Researcher: The target is a thioredoxin family protein from Actinomycetota.

Target sequence: MNAQASPEPAAPAPTGARPPRLAGLEQPGLVFFFDPASGRCRRVEGFLAQVLQRRRNHRTFKLYRVDRDARPELAQRFGIEAVPALAVLEGKQVRARLEEPRGCQDIERFLAPWLH

Starting nanobody, numbered sequentially along its chain: EVQLVESGGGVVQPGGSLRLSCAASGFTFSSNWMYWYRQAAGIERELIASINPDGKGVYVKSVKGRFTISRDNSENTMYLQMNSLRAEDTGLYYCAKLVNEDDIVLMLLDRGLDYWGQGTLVTVSS

The two are predicted to dock like this:
């Protein structure tokens, strides 16, 4: 890796300058969409943690948390209309979505293709 | 070359209205999601609204119900209609787009909105 692989921006004047393109995810990503004022979202986050602790899945995904009110454009882009919600990413694509899971069983069933 | 040029800013009294425009060139406007951000003095830029290629807008809480985002794909122009303006709406307003529409991971990493206009100033004062 040379110094030009650093994310140091070149200093060109034009607004058309492009940053280096990042590669897609090398492991599946798991995105949790939530409302911080919602007890239901907190409960579902707890259920998710329980599911991921089983059979050592705590590193199965790269985890992301998205506050729906702070990043409504991400929720829109992922096709998420209700929170709490989960989305699985592979590479640069959303592979699956689950809105409003009711408990650990719902989450486990949804994540089953990726769990150990 | 991607260019985004904002216009329509000005000085307005509280409760007033302004309509901002974002003229776009150098890319296929009709297939791109477009964004409005604003920046008050001493604060990081904040998202205020976005619009998908089909013209559906979403808004942050602080502007929902007062601001309307829209687009005219035949004129490569996005708009922001701002009604019931408040002092806290004062700031520099930017339009923005993603570098790559196919790379949703860049958005998740808070990267990829690297095309910005120069901004248009909105001042709400009594």
């Amino acid at each position: 890796m040379n110094a030009q692989a650093s994310p140091e921006p070149a200093a060109p004047a034009p607004t058309g300058a492009r940053p280096p393109r990042l590669a897609g995810l090398e492991q599946p990503g798991l995105v949790f969409f939530f409302d911080p004022a919602s007890g239901r979202c907190r409960r579902v986050e707890g259920f998710l943690a329980q599911v991921l602790q089983r059979r050592r899945n705590h590193r199965t995904f790269k985890l992301y948390r998205v506050d729906r009110d702070a990043r409504p454009e991400l929720a829109q882009r992922f096709g998420i209309e209700a929170v709490p919600a989960l989305a699985v990413l592979e590479g640069k694509q959303v592979r699956a979505r689950l809105e409003e899971p009711r408990g650990c069983q719902d989450i486990e069933r949804f994540l089953a293709p990726w769990l150990h | 070359e991607v260019q985004l040029v904002e216009s329509g800013g000005g000085v307005v009294q509280p409760g007033g209205s302004l309509r901002l425009s974002c003229a776009a060139s150098g890319f296929t406007f009709s297939s791109n999601w477009m964004y409005w951000y604003r920046q008050a003095a001493g604060i990081e830029r904040e998202l205020i609204a976005s619009i998908n290629p089909d013209g559906k807008g979403v808004y942050v809480k602080s502007v929902k119900g007062r601001f309307t985002i829209s687009r005219d794909n035949s004129e490569n122009t996005m708009y922001l209609q701002m009604n019931s303006l408040r002092a806290e709406d004062t700031g520099l307003y930017y339009c923005a787009k993603l570098v790559n529409e196919d790379d949703i991971v860049l958005m998740l990493l808070d990267r990829g909105l690297d095309y910005w206009g120069q901004g248009t100033l909105v001042t709400v004062s009594s």

Modeller: Every structure and binding outcome here is computed rather than measured.

Researcher: Would you expect Y35D/D102G to destabilise the complex?

Modeller: Yes, it is likely destabilised. Binder Tyr35 in CDR1 rests against target Glu73, while binder Asp102 only grazes target Lys92. The variant has no reliable pose, but replacing a ring with a carboxylate near a glutamate plausibly trades packing for repulsion.

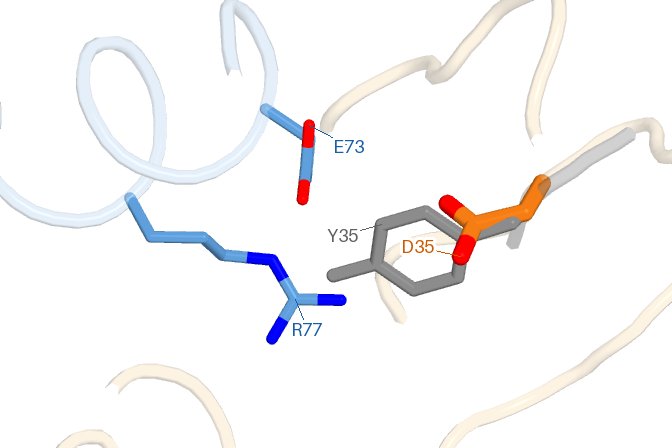
Y35D near target Glu73 and Arg77, with the old side chain gray, the new one orange and target residues blue. Only one of the repeated predictions is pictured each time, with dashes for its possible hydrogen bonds; a bond that most other predictions lack is treated as absent in the text.

Researcher: Is the nanobody a worse binder after S50N/R111I?

Modeller: Yes, it is predicted to bind worse. Binder Ser50 hydrogen-bonds to target Gln76, and binder Arg111 lies against target Leu22. The variant cannot be placed confidently, and disturbing either contact could be responsible.

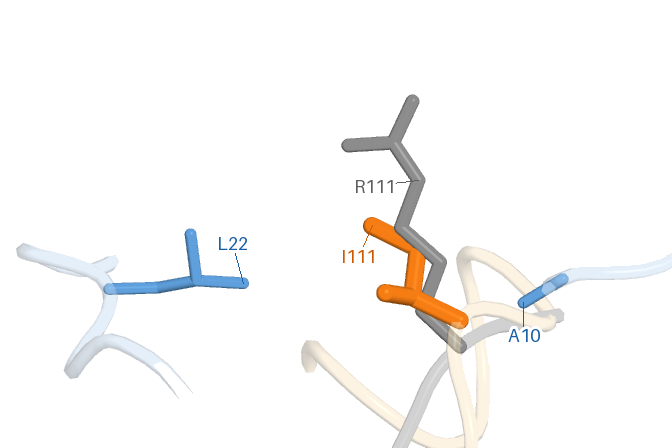
R111I with target Ala10 and Leu22.

Researcher: Would dropping L108S/L109R from the panel mean missing a better binder?

Modeller: No, predicted binding declines. These CDR3 leucines cover a hydrophobic patch formed by target Leu22, Val31 and Tyr64. No dependable pose emerges, but small, polar serine and charged arginine probably suit that patch poorly.

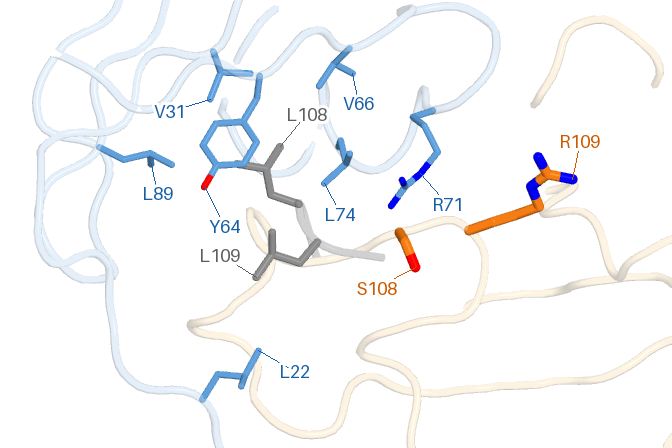
L108S/L109R laid onto the working design's pose, near target Leu22, Val31 and Tyr64.

Researcher: Does binding rise after N100G/L108S?

Modeller: No, it is predicted to fall sharply, leaving no trustworthy pose. Binder Asn100 has no stable target contact, whereas binder Leu108 meets target Val31 and Tyr64. Serine may forfeit that packing, and glycine may loosen the loop.

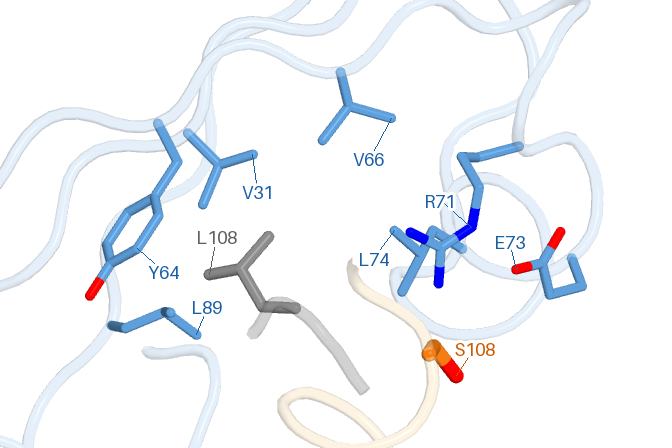
L108S laid onto the working design's pose, near target Val31 and Tyr64.

Researcher: Is D103N/L108I a gain, a loss or neutral?

Modeller: Neutral, as modelled. The pose shifts, but binder Ile108 keeps leucine's contacts with target Val31 and Tyr64. Binder Asn103 still touches target Lys92 without aspartate's salt bridge, suggesting that this charge pair is dispensable.

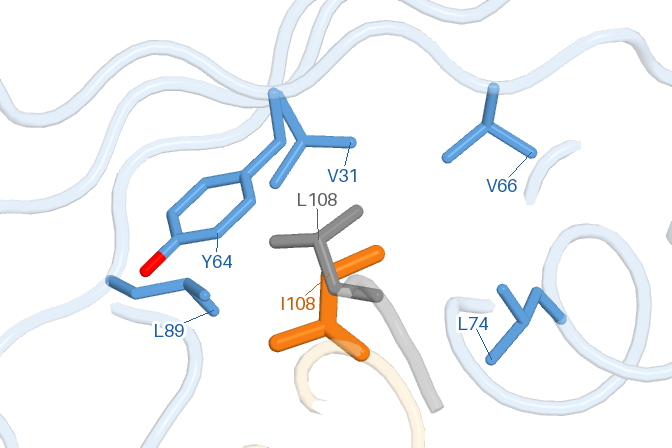
L108I with target Val31, Tyr64 and Leu74.

Researcher: Judge V105W/L109V: does binding drop?

Modeller: No, predicted binding holds steady. In a shifted pose, binder Trp105 keeps valine's contact with target Lys92 and adds target Gly24. The shorter binder Val109 retains target Tyr64 but loses target Leu22, so the changes may offset each other.

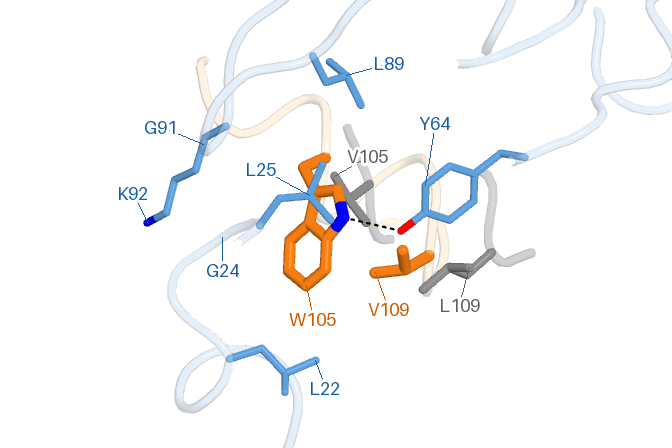
V105W/L109V with target Leu22, Gly24, Tyr64 and Lys92.

Researcher: Would you expect M107D/L108G to destabilise the complex?

Modeller: Yes, it is likely less stable, and its pose is uncertain. Binder Met107 normally nestles against target Leu74 and Arg77, next to binder Leu108 on the hydrophobic patch. Aspartate and glycine presumably remove much of this nonpolar surface.

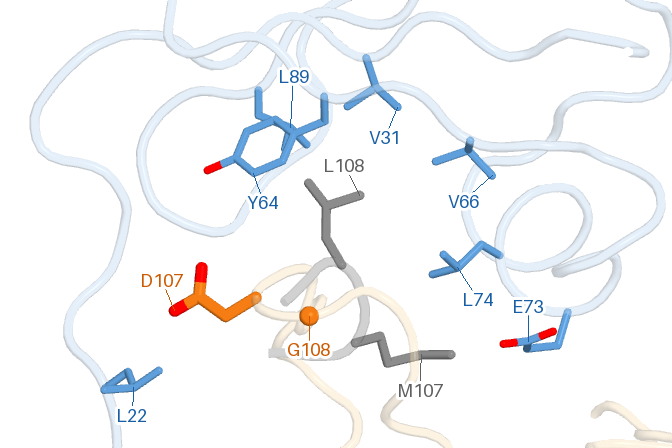
M107D/L108G laid onto the working design's pose, near target Val31, Tyr64 and Leu74.

Researcher: Does M107F make a worse binder than the working design?

Modeller: No, it is predicted to bind about the same. Like methionine, phenylalanine contacts target Leu74 and Arg77, and its backbone hydrogen-bonds to target Arg71. It adds target Glu73, and the shifted pose gives binder Ile104 a backbone hydrogen bond with target Lys92, without evident benefit.

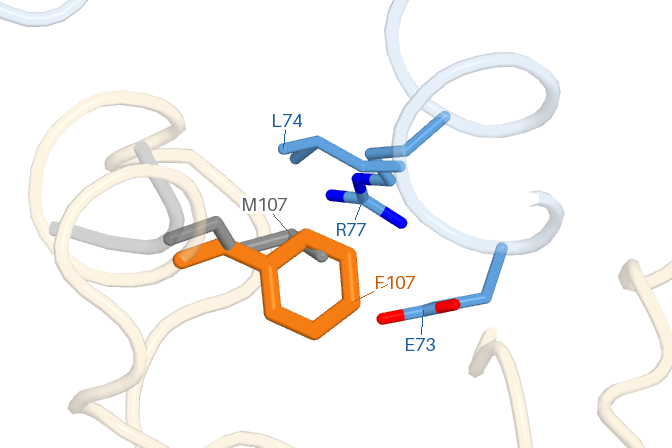
M107F with target Glu73, Leu74 and Arg77.

Researcher: If I set aside N100H/Y115N, would I miss a better binder?

Modeller: No, expected binding is about the same. The pose adjusts, and binder His100 hydrogen-bonds to target Arg21, where asparagine had no steady partner. Binder Asn115 loses tyrosine's faint contact with target Gly16 and Ala17.

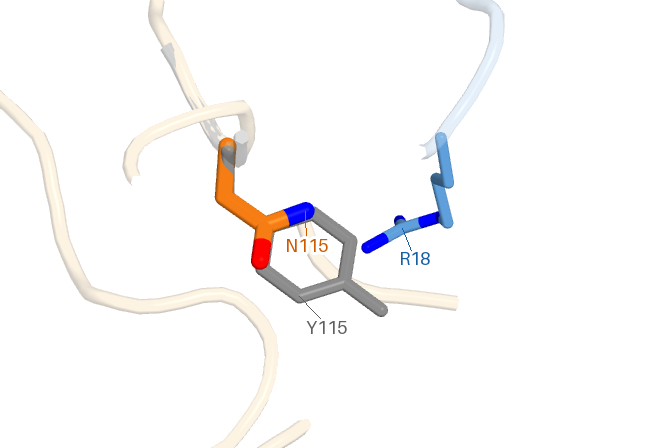
Y115N near target Arg18, with the old binder laid onto the new pose.

Researcher: Determine whether binding rises after N52D/Y115R.

Modeller: No, computed binding stays flat, though the pose shifts. Binder position 52 skims target Gln76 either way. Binder Arg115 now hydrogen-bonds to the backbone of target Gly16 and Ala17, but the like charge of nearby target Arg18 may cancel any benefit.

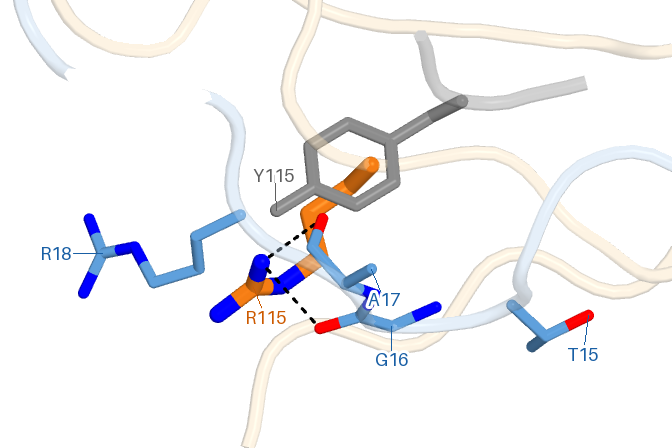
Y115R with target Gly16, Ala17 and Arg18.

Researcher: How would you label K56H/L108E: gain, loss or neutral?

Modeller: A large predicted loss, with no reliable pose. Binder Lys56 bonds to target Gln76 through its backbone, which histidine could also do. I therefore suspect the charge that binder Glu108 brings to the hydrophobic patch, although the swaps are not separated.

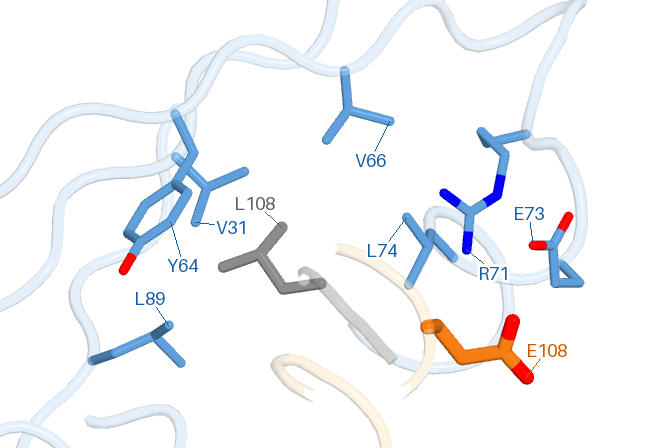
L108E laid onto the working design's pose, near target Val31, Tyr64 and Leu74.

Researcher: Does binding drop with V58L?

Modeller: No, it holds steady in the prediction. Leucine keeps valine's contacts with target Pro72 and Gln76 and reaches target Glu73, but binder Val60 slips off target Pro72 as the pose moves. The starting nanobody remains the working design.

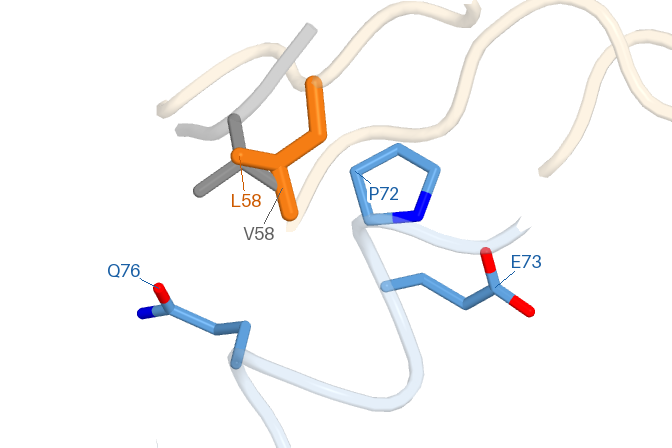
V58L with target Pro72, Glu73 and Gln76.

Researcher: Would you expect I104L/D114L to destabilise the complex?

Modeller: No, it is likely stabilised greatly, and this becomes the working design. Binder Leu104 keeps isoleucine's packing against target Arg77 and Phe78, loses target Val94, and forms a backbone-to-backbone hydrogen bond with target Lys92. As the pose shifts, the backbone of binder Asp102 bonds to target Gln93, while binder Glu101 loses its salt bridge to target Arg77.

Leucine branches farther from the backbone than isoleucine, which may help CDR3 settle along the target. Binder position 114 makes no lasting contact before or after, but removing its charge could contribute indirectly.

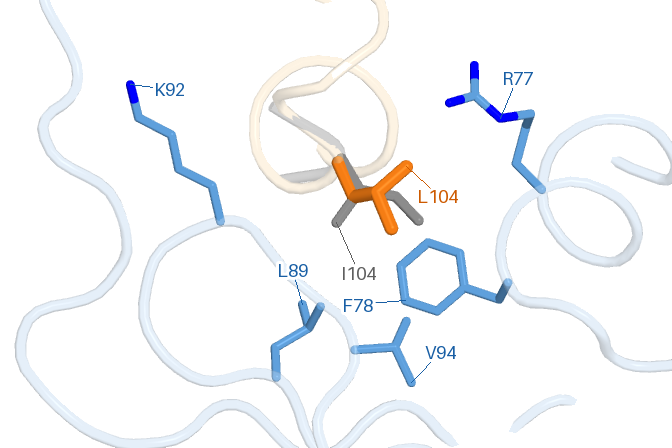
I104L with target Arg77, Phe78, Lys92 and Val94.

Researcher: Is the Y59M/L114Y variant a worse binder than this working design?

Modeller: No, it is predicted to bind better, and both swaps carry forward. Binder position 59 still only brushes target Pro72, and binder position 114 still lacks a steady partner. The pose shifts, but these contacts do not explain the gain.

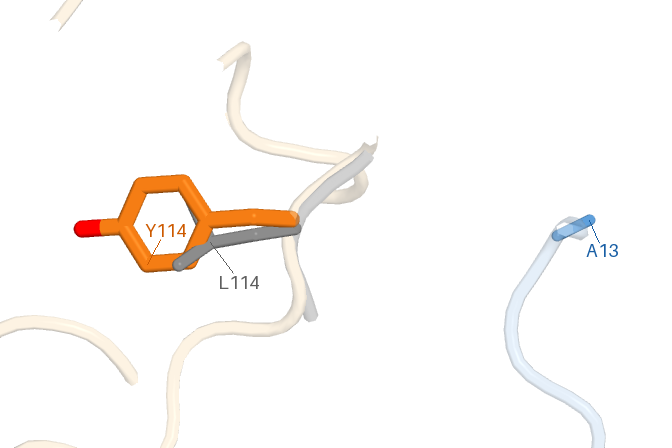
L114Y with target Ala13.

Researcher: Would leaving out D102E/L109W mean missing a better binder?

Modeller: No, modelled binding declines, so neither swap is kept. Binder position 102 stays marginal, while binder Trp109 presses against target Pro20 and Tyr64, the latter only grazed by leucine in the working design. Other packing appears too, but binder Lys56 loses a salt bridge to target Glu81, and binder Met107 leaves target Glu73. Those losses may outweigh the additions.

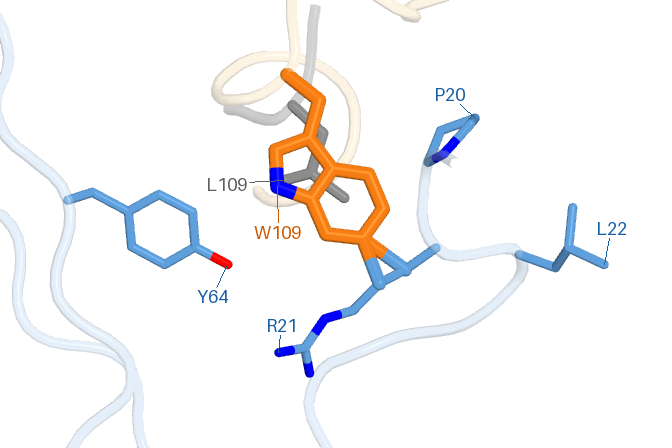
L109W near target Pro20 and Tyr64, with the old binder laid onto the new pose.

Researcher: Does binding rise after V99R/L108S?

Modeller: No, predicted binding falls steeply, so the working design stands. The nanobody adopts a different pose, where binder Ser108 lacks leucine's contacts with target Val31 and Tyr64. Binder position 99 has no consistent contact either way, making lost hydrophobic packing the likelier cause.

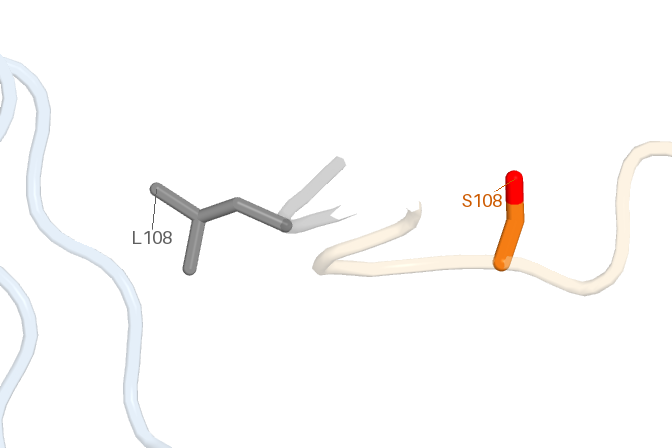
L108S, with the old binder laid onto the new pose and no target residue close enough to draw.

Researcher: Label N32S as gain, loss or neutral.

Modeller: A predicted gain, and the swap joins the working design. Neither asparagine nor serine at this CDR1 position touches the target steadily. The pose shifts, so the effect may be indirect; the contacts leave it unexplained.

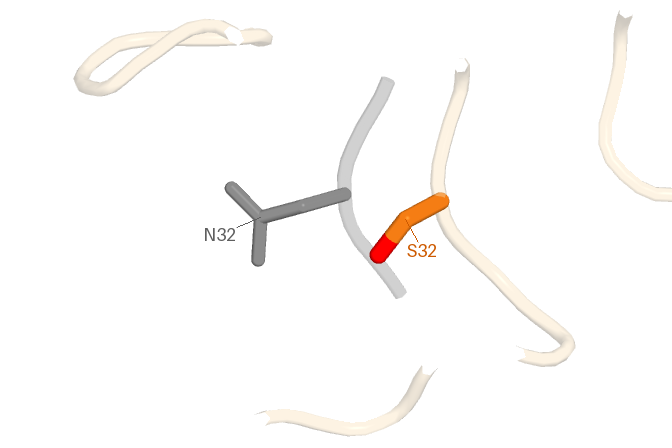
N32S, with no target residue close enough to draw.

Researcher: Which design comes out best overall?

Modeller: The one carrying N32S/Y59M/I104L/D114Y, which has a confidently modelled interface and is predicted to bind far better than the start.

Final sequence: EVQLVESGGGVVQPGGSLRLSCAASGFTFSSSWMYWYRQAAGIERELIASINPDGKGVMVKSVKGRFTISRDNSENTMYLQMNSLRAEDTGLYYCAKLVNEDDLVLMLLDRGLYYWGQGTLVTVSS

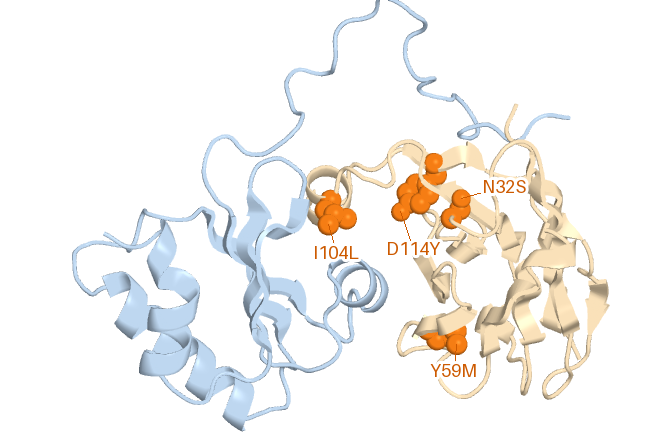
The final complex, with the target pale blue, the binder pale orange and side chains that differ from the start as orange spheres.

Researcher: What does this target want from a binder?

Modeller: The predictions favor a hydrophobic CDR3 secured by backbone hydrogen bonds. In the final design, binder Leu104 sits against target Arg77, Phe78 and Val94 and pairs with the backbone of target Lys92. Binder position 107 accepts methionine or phenylalanine against target Leu74, and position 108 accepts leucine or isoleucine against target Val31 and Tyr64.

The target helix from Pro72 to Phe78 is met by the binder's aromatic Trp33 and Tyr35, aliphatic Leu47, Val58 and Val60, and hydrogen-bonding Ser50, while binder Lys56 pairs with target Glu81. The predictions also favor binder Ser32, and Met59 together with Tyr114, for unclear reasons.

Above all, they argue against serine, glycine or glutamate at binder position 108: every such variant fares worse, although each carries a second swap. More tentatively, avoid aspartate at binder positions 35 and 107, and arginine or tryptophan at 109. Extra contacts alone do not guarantee better predicted binding.